# Nanobody recognition of a PIN domain protein

Target, a PIN domain-containing protein from Bacillaceae: MNKFLVDTNVLIRLLVKDDPIKFNTIVKLVEKVEKSELTLVVPTVVIAECCWLLKSFYKVDKPKITEYLLDIIESENVEVEEDDVIIALRMYSDKNVDFADALISSKSNSKLPVLTWDKKDFKKLECEYYIPEELL

Starting nanobody, numbered sequentially along its chain: EVQLQESGGGLVQAGGSLRLSCAASGSGFSISILGWYRQAPGKQREVVAVILSNGKAGYVDSVKGRFTISRDNAKNTVYLQMNSLKPEDTAVYYCNVRYRGQPGAQEWGKGTLVTVSS

In silico complex, binder last:
Amino acid sequence: MNKFLVDTNVLIRLLVKDDPIKFNTIVKLVEKVEKSELTLVVPTVVIAECCWLLKSFYKVDKPKITEYLLDIIESENVEVEEDDVIIALRMYSDKNVDFADALISSKSNSKLPVLTWDKKDFKKLECEYYIPEELL
Amino acid sequence: EVQLQESGGGLVQAGGSLRLSCAASGSGFSISILGWYRQAPGKQREVVAVILSNGKAGYVDSVKGRFTISRDNAKNTVYLQMNSLKPEDTAVYYCNVRYRGQPGAQEWGKGTLVTVSS
């Protein structure tokens, strides 16, 4: 079974459908994936970039972005680099924070707190954080 | 849509285990994204674990290795196995259903109290 890393553009064309020729090509590719003819691997950075592009450029709201990306992750023969993205996408929409901050938070604990100047999102995420000045 | 009822909460000593169950009535359970949330006194309701329709699961780091979410589509039930419980796990636990194709649409259970004594 051949595996391929997916670039952001492939997912954007599928989700936004703003290029009919490329969209039709990707639909045919998805059919092969569903038939177990190949496996797609979605890098964490691609998920993060999709969140930013869909929100900032295409003006899609966070609940819909989360549904779109979780549907892709849920698909047969689609893998993610790390399962942390699942809980991070949930927090991204639940707490209305940047995806990167949700992902950082999903990896944090009392032995690995966050270092940041951006208190706003990490307060919403209710994780342990410090500002750099506190460590001097 | 779906009505949710949690059970299995109670009082347990630190280090102990509990298994929460959430029974669903109605349609659409097998295709839904299911989750467990909790709300401690004075805090916001927060996600603990989610499970996708294909069984892939995600956890907040504070419960990884201790909690396991699972689903039984034949019984319309989602579970949360909680091991190595700590006093900070004390909260009301809610199950949650989110419907495919309806972004933002969700249902909540009524909650079950888990108290972990030191």
């Amino acid at each position: 079974m051949n595996k391929f890393l997916v670039d952001t553009n492939v997912l954007i064309r599928l989700l936004v459908k703003d290029d009919p020729i490329k969209f039709n090509t990707i639909v045919k590719l998805v059919e092969k994936v569903e038939k177990s003819e190949l496996t797609l691997v979605v890098p964490t950075v691609v998920i993060a970039e999709c969140c930013w592009l869909l929100k900032s450029f295409y003006k899609v709201d966070k609940p819909k972005i989360t549904e779109y990306l979780l549907d892709i992750i849920e698909s047969e023969n689609v893998e993610v680099e790390e399962d942390d993205v699942i809980i991070a996408l949930r927090m991204y929409s639940d707490k209305n924070v940047d995806f990167a901050d949700a992902l950082i938070s999903s990896k944090s604990n009392s032995k690995l707190p966050v270092l940041t100047w951006d208190k706003k999102d990490f307060k919403k995420l209710e994780c342990e954080y410090y500002i750099p000045e506190e460590l001097l | 849509e779906v009505q949710l009822q949690e059970s299995g909460g109670g009082l347990v000593q630190a280090g102990g285990s509990l298994r929460l169950s959430c029974a669903a009535s109605g349609s659409g359970f097998s295709i839904s994204i299911l989750g467990w949330y909790r709300q401690a006194p004075g805090k916001q309701r927060e996600v603990v674990a989610v499970i996708l329709s294909n069984g892939k699961a995600g956890y907040v780091d504070s419960v990884k290795g201790r909690f396991t979410i699972s689903r039984d589509n034949a019984k319309n039930t989602v579970y949360l196995q909680m091991n190595s419980l700590k006093p900070e796990d004390t909260a009301v636990y809610y199950c949650n259903v989110r419907y495919r194709g309806q972004p933002g649409a969700q249902e909540w259970g009524k909650g079950t109290l888990v108290t972990v004594s030191s």

All structures and binding outcomes here were computed, not measured.

## Step 1: Asn54→Gly/Pro103→Met

In the nanobody's CDR2, Asn54 hydrogen-bonded to the backbone of target Glu74, while Pro103 in CDR3 rested against target Pro63, Lys64 and Glu67. With both swapped, the modelled interaction got much weaker. No reliable pose emerged, leaving the cause unclear, and the starting sequence remained the working design.

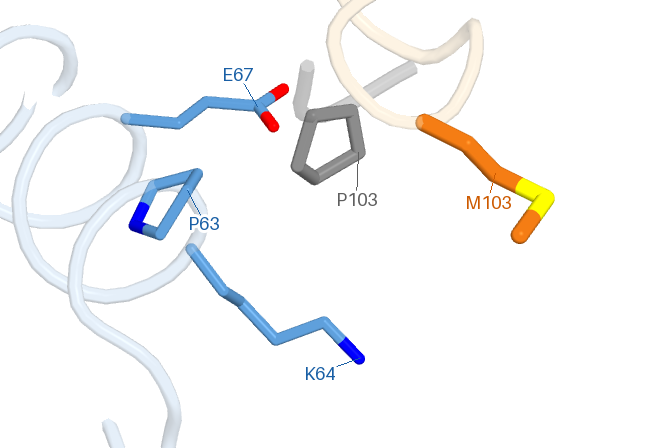
Pro103→Met overlaid on the earlier pose, with the old side chain gray, the new one orange, and target Pro63, Lys64 and Glu67 blue. Each close-up shows one of several predicted models, with close polar atoms joined by dashes; only those that persist from model to model count as bonds in the text.

## Step 2: Gly58→Val/Arg100→His

Binder Gly58 grazed target Ile86 and Ile87, and binder Arg100 formed salt bridges with target Asp71 and Glu74. Predicted affinity was far lower, and the nanobody could not be placed with confidence. Valine may have crowded the interface, or the mostly neutral histidine may have forfeited the charge pairing.

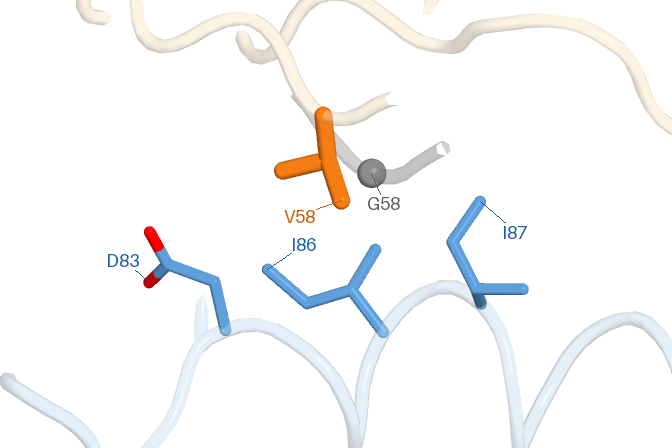
Gly58→Val beside target Asp83, Ile86 and Ile87.

## Step 3: Ile33→Val/Gln102→Lys

Ile33 in CDR1 lay against target Leu70, while binder Gln102 only brushed target Glu67. The variant was superior by the score and became the working design. Val33 made less contact with Leu70, and Lys102 remained peripheral. Binder Val60 gained contact with target Met91, and binder Leu52 lost it with target Ile86, shifts that did not clearly explain the gain.

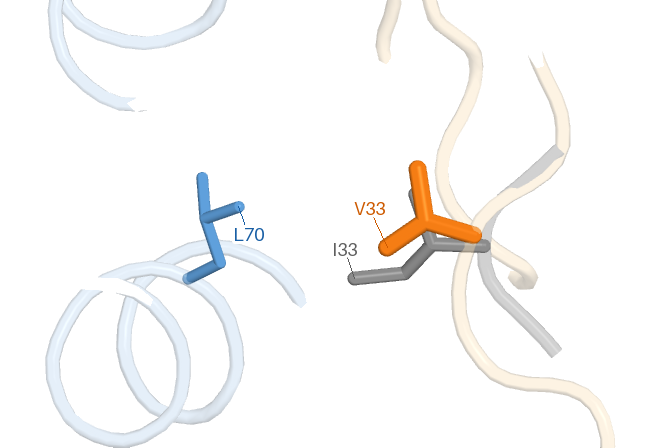
Ile33→Val beside target Leu70.

## Step 4: Val33→Glu/Lys102→Arg

Binder Val33 and Lys102 made only glancing contact with target Leu70 and Glu67, respectively. The swaps were predicted to stabilize the complex and were carried forward. Glu33 formed a salt bridge with target Arg90, whereas Arg102 stayed marginal. The new charge pair probably outweighed some packing lost elsewhere, although neither swap was tested alone.

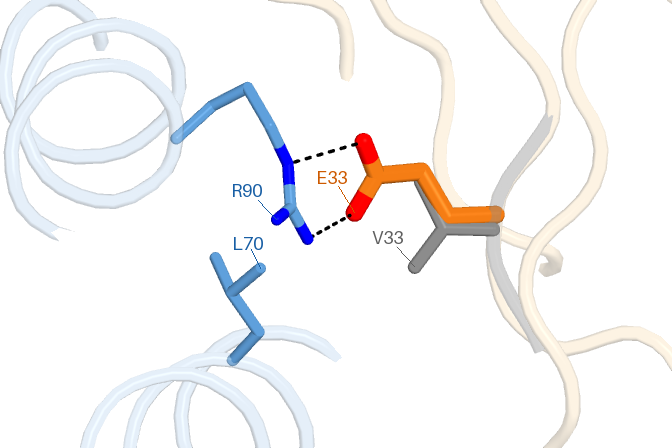
Val33→Glu with target Leu70 and Arg90.

## Step 5: Glu33→Thr/Gly58→Ser

Binder Glu33 paired with target Arg90, and binder Gly58 sat near target Ile86 and Ile87. This variant proved far inferior by the score and was dropped. Thr33 hydrogen-bonded to target Glu74 instead, and Ser58 to the backbone of target Asp83. Meanwhile, binder Lys56 lost its bonds to the target backbone and binder Arg98 its salt bridge to target Asp94. The new bonds apparently came at the expense of more valuable ones.

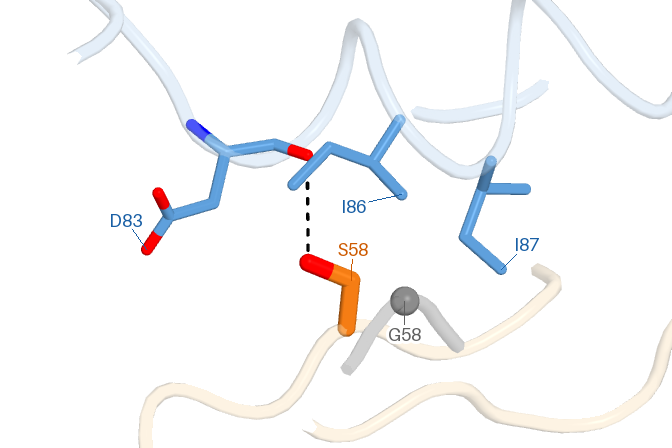
Gly58→Ser near target Asp83, Ile86 and Ile87.

## Step 6: Lys56→Met/Pro103→Gln

Binder Lys56 donated hydrogen bonds to the backbone of target Ile73 and Val78, and binder Pro103 leaned on target Pro63, Lys64 and Glu67. Replacing them was predicted to diminish binding, so both stayed. Met56 touched target Ile73 and Ile86 but had no side-chain donor, and Gln103 scarcely reached the target. Either loss could have been responsible.

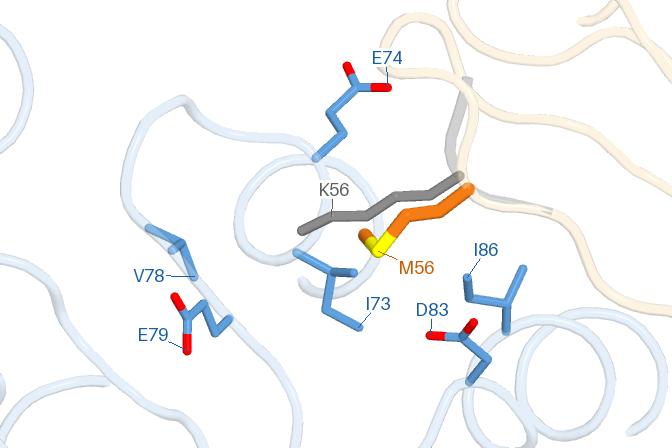
Lys56→Met among target residues including Ile73, Val78 and Ile86.

## Step 7: Leu52→Gln/Ser53→Gly

In CDR2, Leu52 contacted target Leu70, Glu74 and Ile86, while Ser53 bonded to Glu74 through both backbone and side chain. The modelled interaction got weaker, and the swaps were discarded. Gln52 no longer reached Ile86, and Gly53 kept only the backbone bond. Reduced nonpolar contact or a more flexible loop may have contributed.

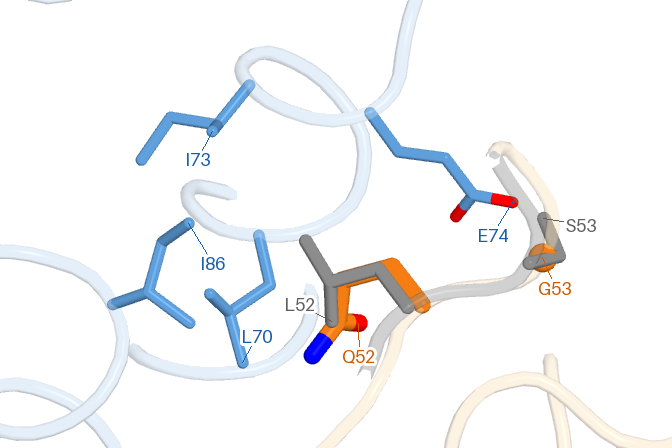
Leu52→Gln/Ser53→Gly with target Leu70, Ile73, Glu74 and Ile86.

## Step 8: Ser53→Arg/Arg102→Tyr

Binder Ser53 hydrogen-bonded to target Glu74, and binder Arg102 skimmed target Glu67. Predicted affinity was essentially unchanged, and the working design stood. Arg53 formed a salt bridge with Glu74, seemingly an even trade for serine's bonds, while Tyr102 was as little engaged as its predecessor.

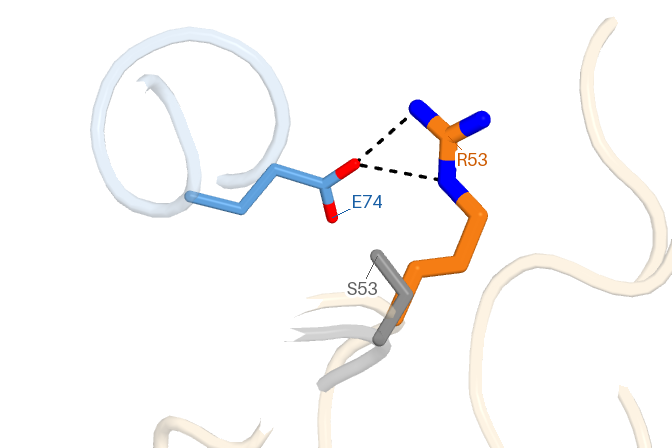
Ser53→Arg beside target Glu74.

## Step 9: Val50→Leu/Gly58→Tyr/Arg98→Tyr/Pro103→Tyr

Binder Val50 touched target Ile87, which binder Gly58 also grazed. In CDR3, Arg98 paired with target Asp94 beside the like-charged target Arg90, and Pro103 met target Pro63, Lys64 and Glu67. The set was predicted to destabilize the complex severely and was rejected. No dependable pose was found; the added bulk may have prevented a close fit.

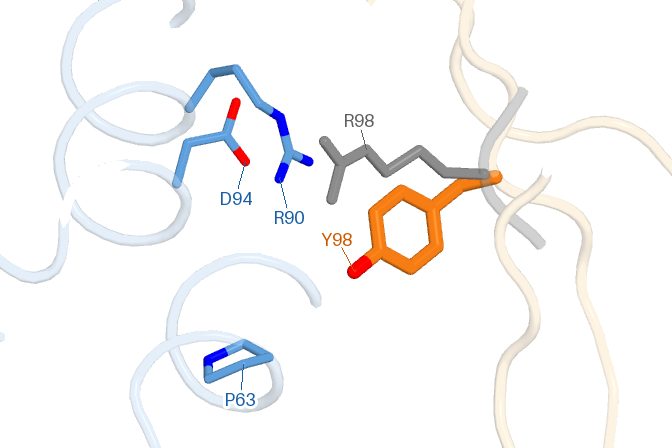
Arg98→Tyr overlaid on the earlier pose, with target Pro63, Arg90 and Asp94.

## Step 10: Glu33→Thr/Lys56→Arg

Binder Glu33 bridged to target Arg90, and binder Lys56 bonded to the backbone of target Ile73 and Val78. By the score the variant was about equal, so the working design was retained. Thr33 now hydrogen-bonded to Arg90, and Arg56 preserved the backbone bonds. Threonine's acceptability here suggested that the loss in step 5 arose from Ser58 or its combination with Thr33.

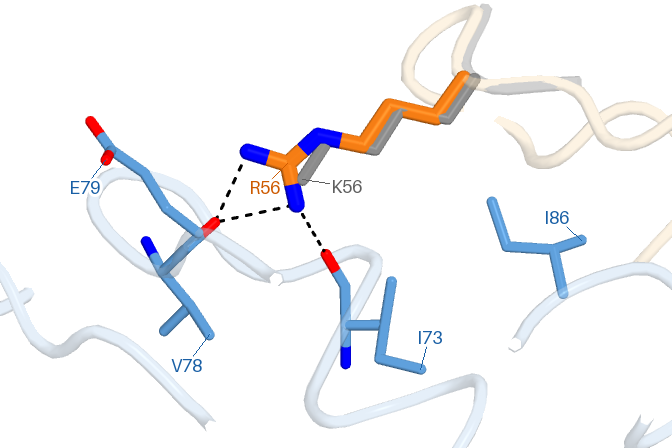
Lys56→Arg with target Ile73, Val78, Glu79 and Ile86.

## Step 11: Glu33→Asp/Ser53→Arg/Arg98→Ala/Tyr99→Phe

Binder Glu33, Ser53 and Arg98 engaged target Arg90, Glu74 and Asp94, respectively, while binder Tyr99 hardly met target Glu67. Predicted affinity came out much lower, and nothing was kept. The pose was too uncertain to assign contacts, but shortening residues 33 and 98 together may have left Arg90 without partners.

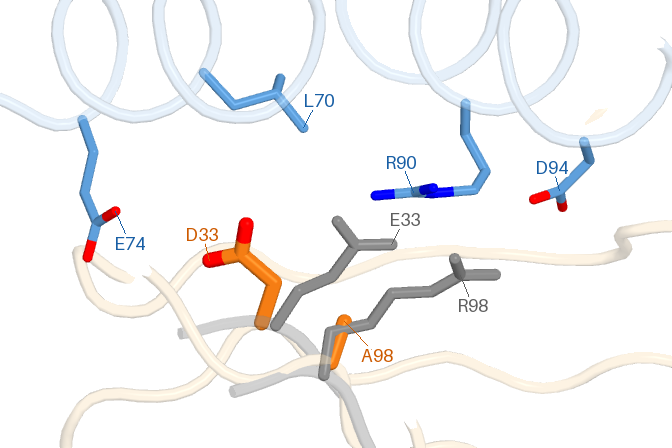
Glu33→Asp/Arg98→Ala overlaid on the earlier pose, with target Leu70, Glu74, Arg90 and Asp94.

## Step 12: Glu33→Asn/Asn54→Gln/Gly58→Lys/Arg98→Asn

Binder Glu33 and Arg98 both contacted target Arg90, binder Asn54 bonded to target Glu74, and binder Gly58 lay by target Ile86 and Ile87. A far weaker modelled interaction ruled this variant out. Without a credible pose, no single swap could be blamed, though a long, charged lysine seemed ill suited to the isoleucines.

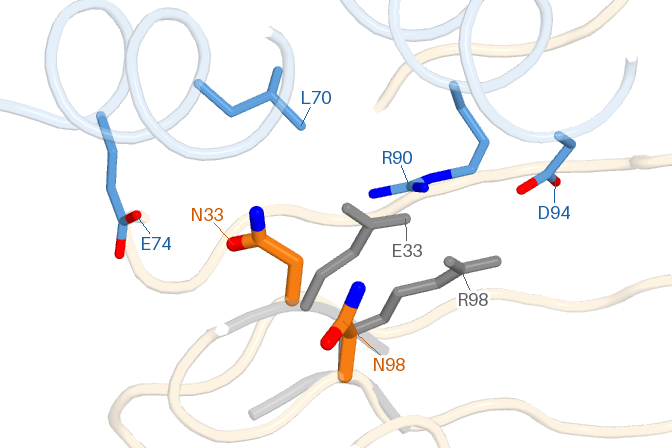
Glu33→Asn/Arg98→Asn overlaid on the earlier pose, with target Leu70, Glu74, Arg90 and Asp94.

## Step 13: Ser32→Gly/Ser53→Pro/Arg98→His/Arg102→Gln

Binder Ser32 and Arg102 were peripheral, binder Ser53 bonded to target Glu74, and binder Arg98 paired with target Asp94 while lying against target Arg90. Together the swaps were predicted to boost binding, and they entered the working design. His98 gave up the salt bridge but hydrogen-bonded to Arg90, and Pro53 rested on Glu74. Gly32 and Gln102 made little or no contact, while binder Tyr37, Val50 and Lys56 gained packing. Relief of repulsion between the arginines and a stiffer CDR2 were plausible but inseparable causes.

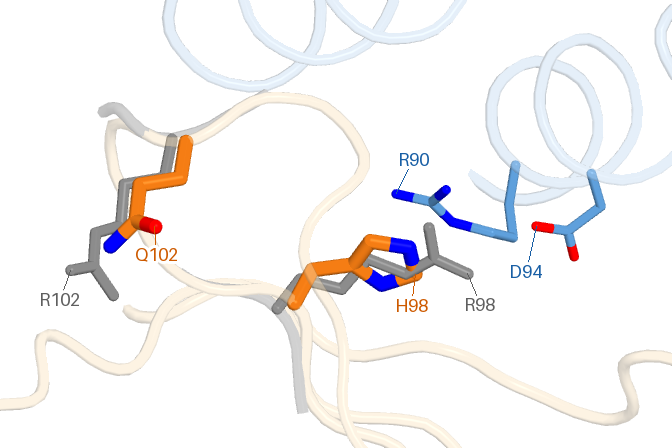
Arg98→His/Arg102→Gln with target Arg90 and Asp94.

## Step 14: Glu33→Gln/Leu52→Trp

Binder Glu33 paired with target Arg90, and binder Leu52 lay against target Leu70 and Glu74. The result was markedly inferior by the score and was set aside. Gln33 hydrogen-bonded to Arg90 and Trp52 kept leucine's partners, but binder Val50 lost contact with Arg90, as did framework Asp61 with target Ser106 and Lys107. Since neutral Thr33 had been tolerated in step 10, tryptophan's bulk may have mattered more than the lost charge.

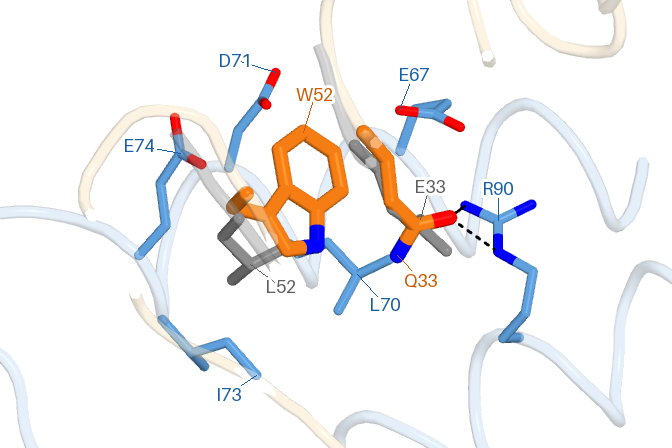
Glu33→Gln/Leu52→Trp among target residues including Leu70, Glu74 and Arg90.

## Step 15: Glu33→Phe/His98→Tyr

Binder Glu33 and His98 both made polar contacts with target Arg90. The swaps were predicted to diminish binding greatly and were not adopted. Phe33 lay on target Leu70, Tyr98 hydrogen-bonded to target Arg90 and Asp94, and framework Val47 lost its packing against Arg90. Tyrosine's bonds apparently could not offset the larger rings and the loss of a polar partner at position 33.

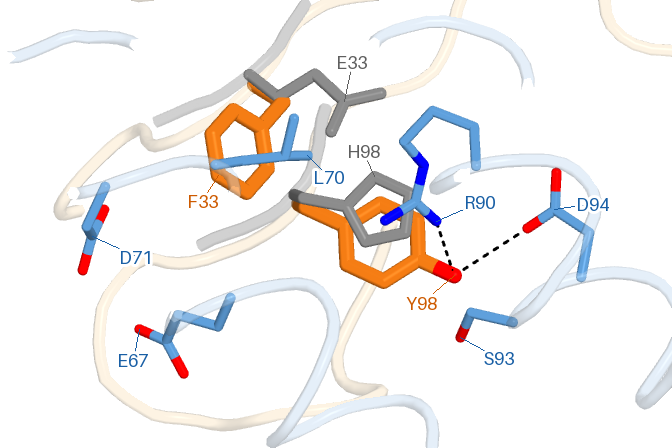
Glu33→Phe/His98→Tyr among target residues including Leu70, Arg90 and Asp94.

## The final design and the target's preferences

The best design came from step 13 and was far superior to the start by the score. Its net swaps were Ser32→Gly/Ile33→Glu/Ser53→Pro/Arg98→His, position 102 having returned to glutamine.

Final nanobody: EVQLQESGGGLVQAGGSLRLSCAASGSGFSIGELGWYRQAPGKQREVVAVILPNGKAGYVDSVKGRFTISRDNAKNTVYLQMNSLKPEDTAVYYCNVHYRGQPGAQEWGKGTLVTVSS

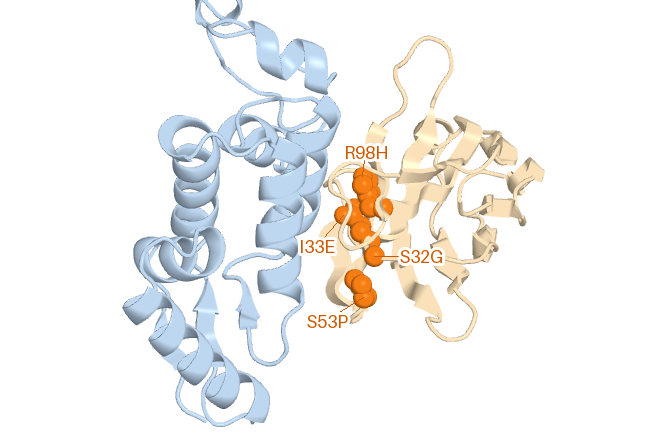
The final complex, with the target pale blue, the binder pale orange and side chains differing from the start as orange spheres.

The predictions favored polar partners for target Arg90: glutamate at binder position 33, with threonine tolerated in one context, and histidine at 98. They also favored keeping binder Arg100 against target Asp71 and Glu74, and a long donor, lysine or arginine, at 56 for the target backbone. Binder Leu52, Pro53 and Asn54 gathered around Glu74, while compact Pro103 fitted the helix bearing target Glu67. Binder position 102 was permissive.

The framework, never varied, also carried the interface. Its Val47 covered target Ile87 and Met91, and its Tyr37, Gln44, Arg45, Asp61 and Lys64 supplied polar contacts.

Every variant that replaced binder Gly58, Asn54 or Pro103, or put a large aromatic at 33, 52 or 98, had lower predicted affinity. Because swaps always came in groups, these remained inferred hazards, but the predictions favored avoiding them.